Q: What is the target?

A: A DUF6527 family protein from Acinetobacter, or possibly one domain of it.

Q: Here is its sequence: MKVQDFDGWYEHKCPGCNELHFIAVDEPFENGQQWTFNRDVNKPTFSPSINIVGKCHYFIKDGFIQYCSDSKHELAGQTIELPDMG

And the starting binder, a nanobody: QVQLQESGGGLVQAGSSLRLACAATGSISNIFIEGWYRQAPGKQRGMVAIISRRGITRYADSVKGRFTISRDNAKNTVYLQMNSLKPEDTATYYCHAVNVTPTDYARIQIPYWGQGTQVTVSS

Structure prediction before any mutation:
């Protein structure tokens, strides 16, 4: 599986940052907003983009991570397949 | 702004215990995930343990059964109890928190890191 639930946050490996990132799906924010997720842990799609300030900005669609050009690592602007969580 | 202050590191012999603490101050009402990461020289920073707002925990395989993460909400402090320490646990330990800025765009995450505390385990 490419994403794994952690108490309403879905975690994934980030090849650009070489660490885990977390996406709030079942954890409502104060304003009631949260990411949508297609519930496919093998070909995950999240909407909208994920923006970790000063670090990483990307989309996840159909099991691929698409890095925006403003990401702060060498994979900026590239699209690659998400690695398995293990 | 969130400020994270680690304490409790040191030099100990293998088999000993240590308890790390991470006190959070500032705009802490929007912290959702807290944890401990560690980095040994020449290695990438890796997750040791994380804890959710509701107290759900996860551990790296290398520390399961030996380390326990916990949180004292009254003190806004996260602890890492480290038992049966091994030389391979030697690293700088960093406290980490994920803050979500309360805006109409609640999708912006701001990671915070402490300065790190050294744990050295001699054989």

Where do they meet?

A: Mostly along target strands, where F6, W9, F22 and I52 offer hydrophobic surface, with loop residues F29 and W35 adding more. The site's charges include D7, E11, E19, E27 and K55. Numbering is sequential along each chain, not an antibody scheme. All structures and binding effects here are computed, not measured.

Q: Does the binder variant R54F/Y105I gain or lose affinity?

A: It is predicted to lose affinity. In CDR2, R54 forms a salt bridge with target D7, whereas phenylalanine only rests against D7 and E27, probably a poor match for two acids. In CDR3, I105 merely grazes target P48.

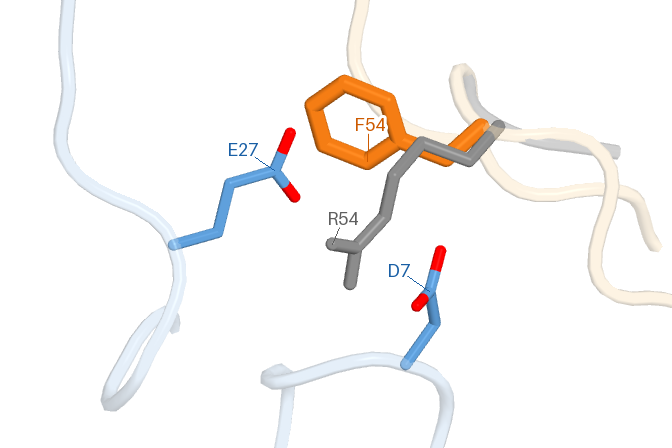
R54F beside target D7 and E27, with the old side chain gray, the new one orange and target residues blue. Only one of the repeated predictions is pictured each time, with dashes for its possible hydrogen bonds; a bond that most other predictions lack is treated as absent in the text.

Q: Give me a call on V100Y/Q109Y: keep, cut, or indifferent?

A: Keep; predicted binding improves, and this becomes the parent sequence. In CDR3, Y100 retains target W9 and F29 and also reaches W35. Y109 packs against target F22, where glutamine hydrogen-bonded to the backbone. Larger rings plausibly fill this aromatic surface better, though neither mutation can be credited alone.

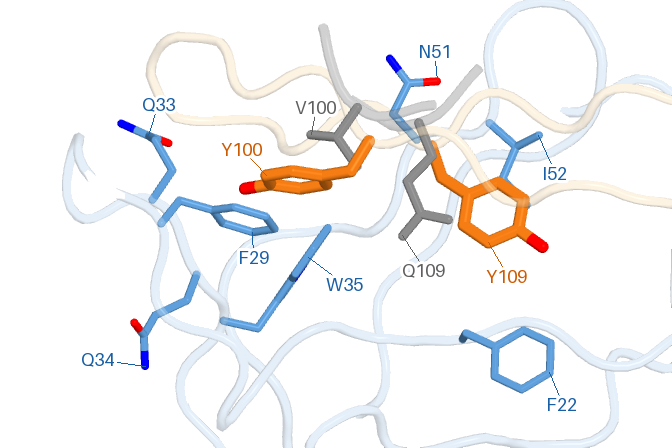
V100Y/Q109Y among target F22, F29, W35, N51 and I52.

Q: What happens to binding with F32E/I56F/R58K/Y100A?

A: Predicted binding decreases, and the binder shifts position. Of the target residues that CDR1's F32 and CDR3's Y100 covered, their replacements hold only W9. K58 preserves the salt bridge to target E11, so lost aromatic packing is a likelier cause.

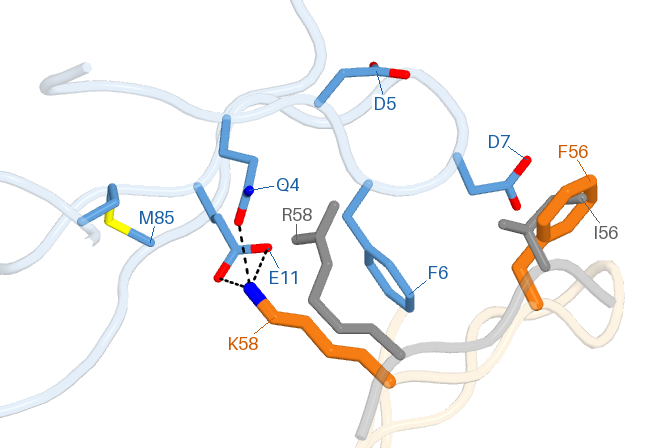
I56F/R58K near target Q4, F6, D7 and E11.

Q: Does S52G/R54Y/A106P/I108F gain or lose affinity?

A: It loses a great deal in the prediction, with no reliable placement on the target. In the parent sequence, S52 hydrogen-bonds to target D7 and R54 pairs with its charge. Removing both may be responsible, but so may the CDR3 mutations.

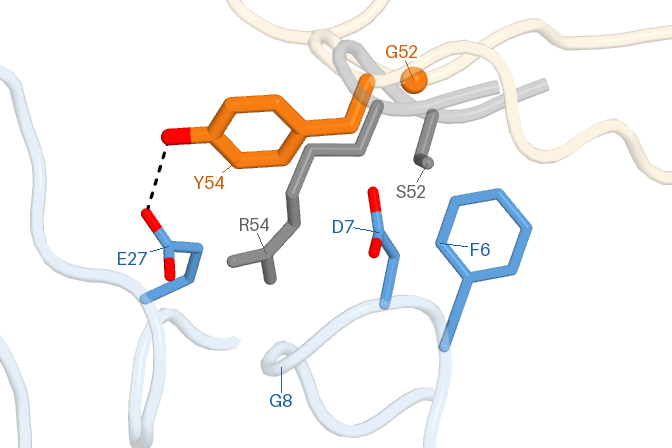
S52G/R54Y with target F6, D7 and E27.

Q: Keep or cut R58E?

A: Cut; modelled binding worsens. This CDR2 arginine forms a salt bridge with target E11 and a hydrogen bond to the D5 backbone. Glutamate bonds to target Q4 instead and puts a negative charge near E11, apparently a poor trade in this parent sequence.

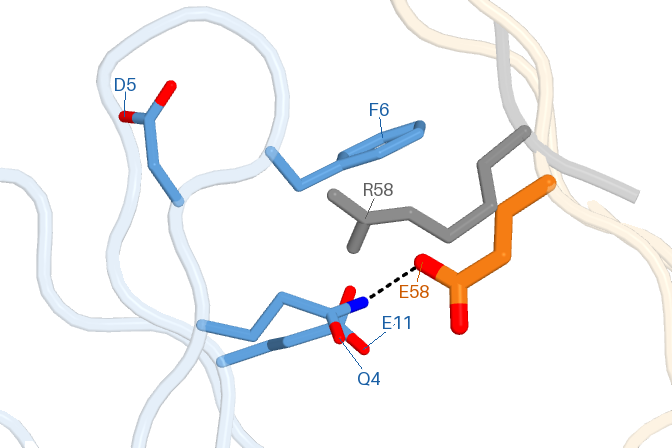
R58E near target Q4, D5, F6 and E11.

Q: What does I56F alone do to binding?

A: Binding is expected to decrease. Either side chain at this CDR2 position lies against target D7, and the contacts do not explain the drop.

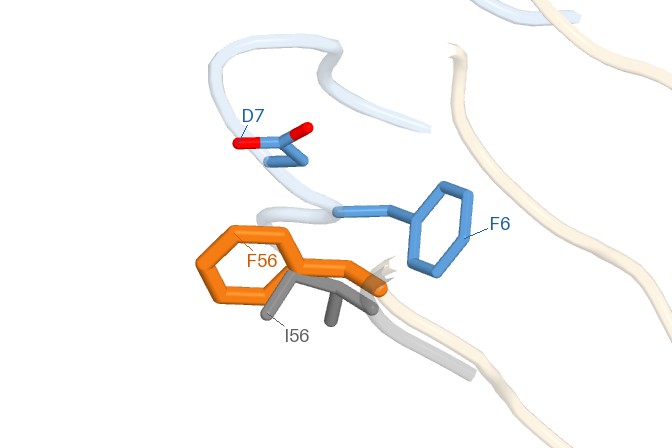
I56F beside target F6 and D7.

Q: Is affinity gained or lost with R58I/Y109V?

A: Predicted affinity falls steeply, and the bound arrangement is uncertain. Isoleucine cannot replace the salt bridge to target E11, and valine is probably too short to cover target F22 and I52 as tyrosine does.

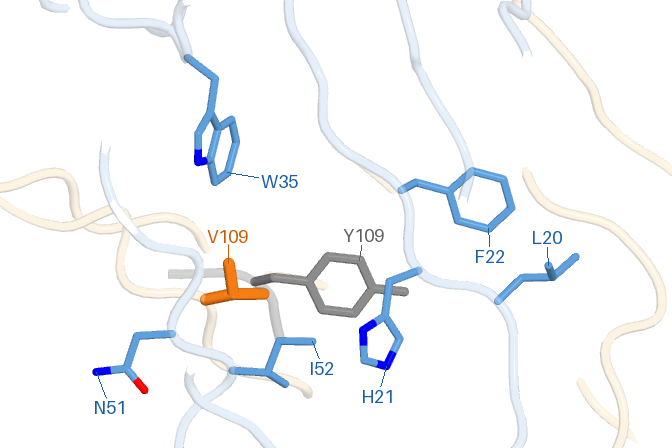
Y109V with target F22, N51 and I52.

Q: Your call on I56V/R58E?

A: Indifferent; computed binding is about flat, so the parent sequence stays. E58 again sits near the like charge of target E11, while V56 touches target F6 as well as D7. Since R58E alone does worse, valine seems to compensate.

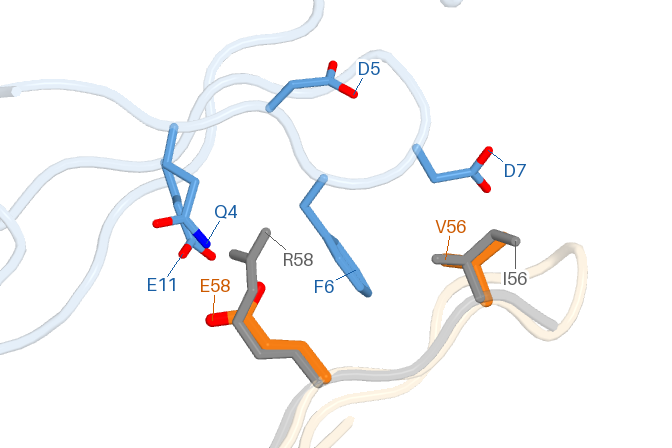
I56V/R58E near target Q4, F6, D7 and E11.

Q: Suppose I50T/R54K goes in. What happens?

A: Predicted binding decreases sharply, leaving no trustworthy complex. The binder's I50, in CDR2, lies against target F6 and F22, which should suit a polar threonine less. Lysine keeps the charge at 54 but may not reproduce arginine's bonding to target D7. Either could matter.

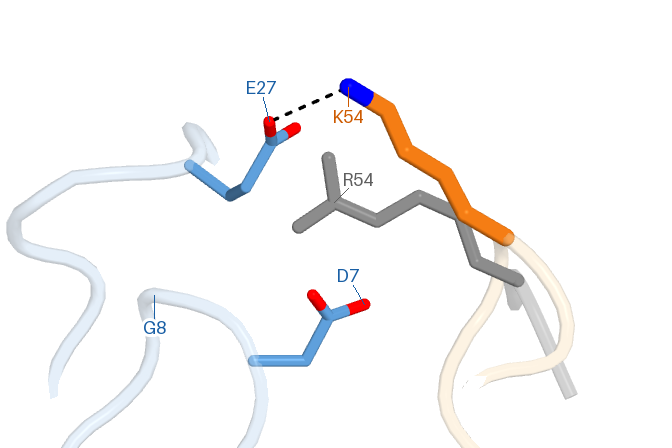
R54K with target D7, G8 and E27.

Q: Does F32K/R58E/Y100F/D104A gain or lose affinity?

A: It is predicted to lose. K32 gives up target E27 and F29, F100 gives up W9 and W35, and E58 forfeits the salt bridge to E11. The binder's D104 only brushed target Q33, so the other mutations look more consequential.

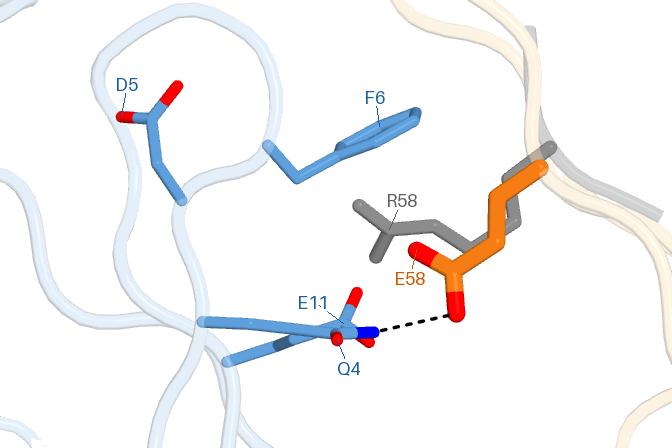
R58E alongside target Q4, D5, F6 and E11.

Q: Keep, cut, or indifferent on P111D?

A: Keep; predicted binding improves greatly, giving a new parent sequence. This CDR3 proline rested on target I52, whereas aspartate forms a salt bridge with target K55, apparently outweighing the nearby negative E19. The binder's Y100 and Y109 also gain hydrogen bonds to the target backbone at Q33 and V53, respectively.

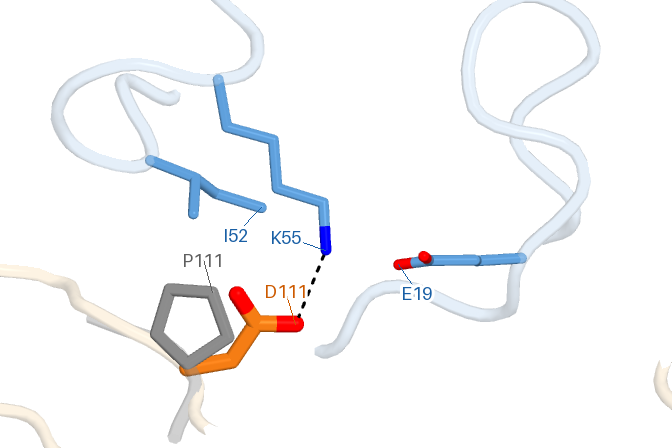
P111D near target E19, I52 and K55.

Q: What happens with S52E?

A: Modelled binding decreases severely, with no dependable bound structure. Serine sits against target F6 and hydrogen-bonds to D7. A longer, negative side chain would probably crowd that spot and repel the aspartate.

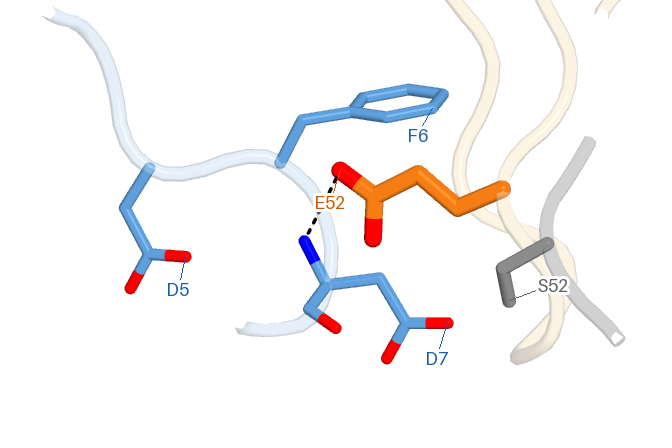
S52E with target D5, F6 and D7.

Q: Does I110W gain or lose affinity?

A: It loses predicted affinity. Tryptophan meets target V53 just as this CDR3 isoleucine does, while the neighboring Y109 stops packing against target F22. The extra bulk may disturb the loop without finding another partner.

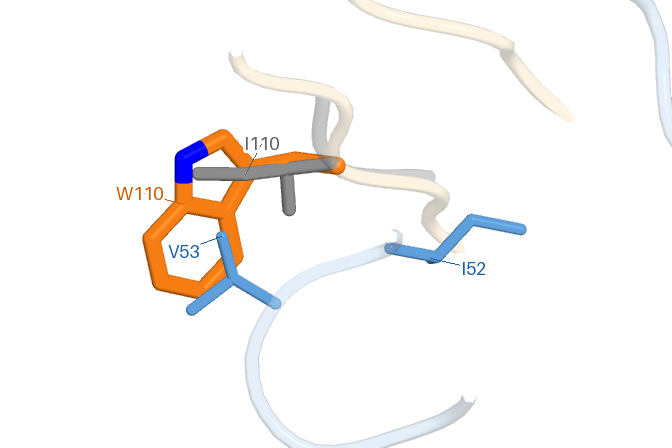
I110W beside target I52 and V53.

Q: What is the call on F32I/I56V?

A: Cut; computed binding is much worse. I32 holds target W9 but loses E27 and F29, and the binder's Y100 loses its hydrogen bond to target Q33. V56 adds target F6 and seemed helpful earlier, so suspicion falls on the missing ring, though this variant does not isolate it.

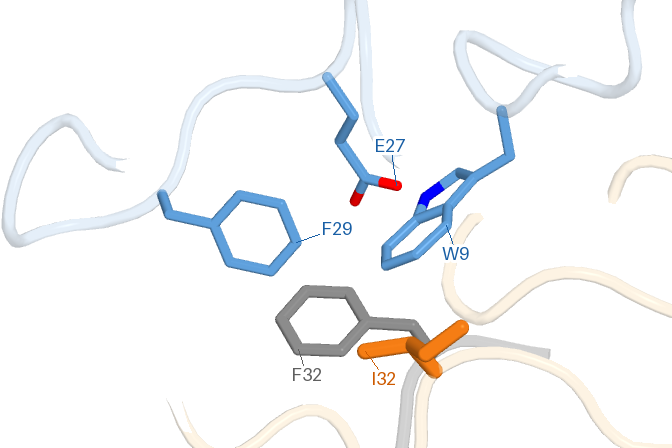
F32I near target W9, E27 and F29.

Q: And if R107Q is introduced?

A: Binding is predicted to decrease greatly. This CDR3 arginine lies against target W35 and P48 and hydrogen-bonds to the Q34 backbone. Glutamine abandons all of these for target F29, suggesting that the position needs to engage the W35 patch.

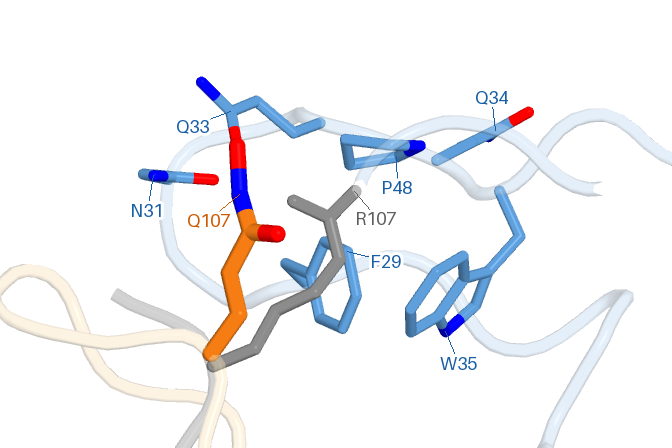
R107Q among target F29, Q34, W35 and P48.

Q: Is F32V/R58M a gain or a loss?

A: A large loss of predicted affinity. V32 reaches only target W9, while M58 still touches target Q4 and F6 but lacks the bonds to D5 and E11. Once more, a setback accompanies removal of the ring at 32.

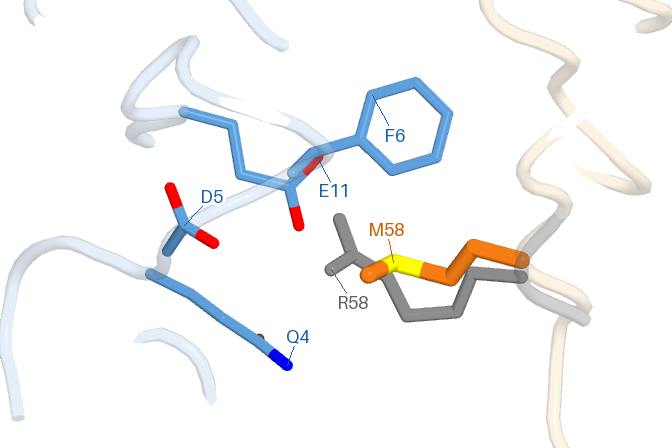
R58M near target Q4, D5, F6 and E11.

Q: Keep or cut I56V/R58E/Y105R/R107H?

A: Keep; modelled binding improves, and all four enter the parent sequence. H107 preserves packing on target W35 and P48 and hydrogen-bonds to the backbone of G32 as well as Q34. R105 only skims target V53, as tyrosine did Q33. I56V/R58E, which adds target F6 at 56 but sacrifices the E11 salt bridge, was about neutral earlier. Histidine is therefore a plausible contributor, though unproven.

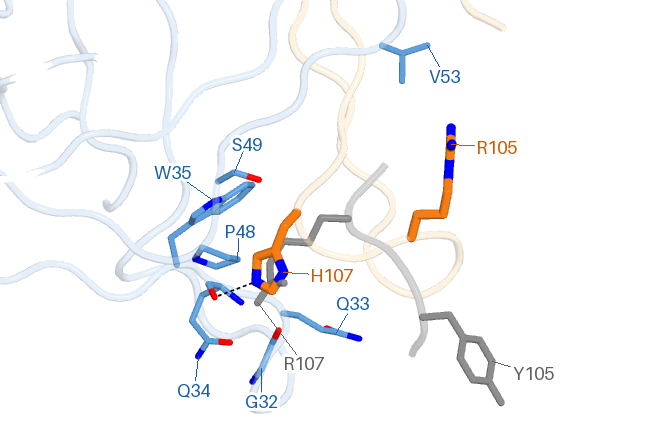
Y105R/R107H among target G32, Q34, W35, P48 and V53.

Q: What happens to binding with F32K/R105Y/Y109Q/D111P?

A: Predicted binding decreases markedly. P111 gives up the salt bridge to target K55, and Q109 keeps its backbone hydrogen bonds but loses target W35. K32 gains a salt bridge to target E27 while losing F29, and that new pairing evidently cannot offset the combined losses.

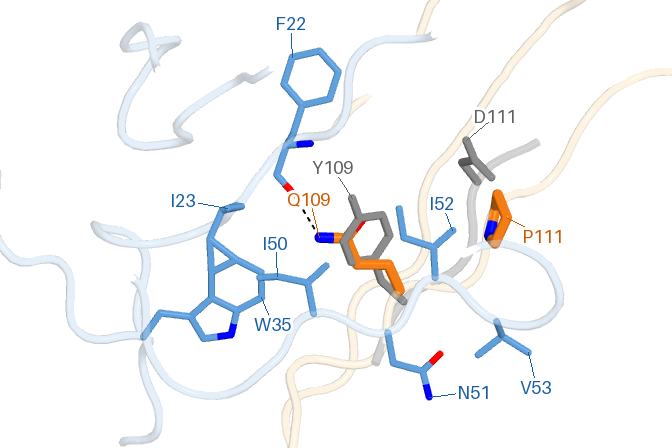
Y109Q/D111P near target F22, W35, N51, I52 and V53.

Q: Which design comes out best overall?

A: The one carrying I56V/R58E/V100Y/Y105R/R107H/Q109Y/P111D, predicted to bind far better than the start, with a confidently modelled interface.

Its sequence is: QVQLQESGGGLVQAGSSLRLACAATGSISNIFIEGWYRQAPGKQRGMVAIISRRGVTEYADSVKGRFTISRDNAKNTVYLQMNSLKPEDTATYYCHAVNYTPTDRAHIYIDYWGQGTQVTVSS

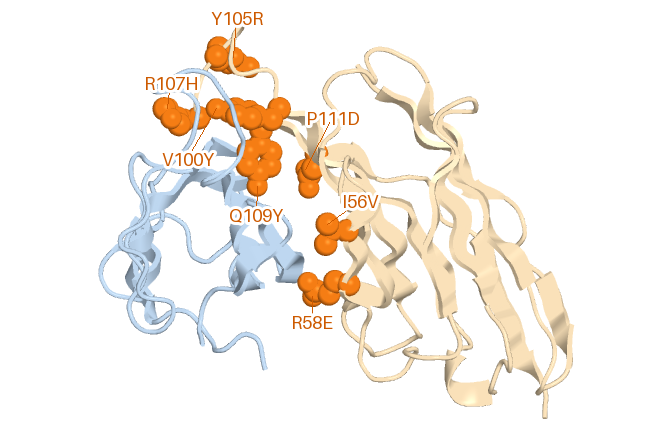
The whole final complex, with the target pale blue, the binder pale orange and side chains that differ from the start as orange spheres.

Q: So what does this target want from a binder?

A: The predictions favor aromatic side chains over its aromatic patch: binder F32 on target W9 and F29, Y100 on those and W35, and Y109 on W35 and I52, with its backbone paired to N51 and V53. At binder 107 they favor histidine or arginine, which pack on target W35 and P48 while bonding to nearby backbone. The clearest single gain is aspartate at 111, facing target K55.

In CDR2, they favor a small hydrogen-bonding serine at 52 and, on evidence from combined mutations, arginine at 54 for target D7 and a hydrophobic residue at 50 for target F6 and F22. Position 58 depends on context: glutamate is tolerated alongside V56 but costs predicted binding alone.

The binder changes to avoid are glutamate at 52, glutamine at 107, bulky rings at 56 or 110 and, probably, any loss of the ring at 32.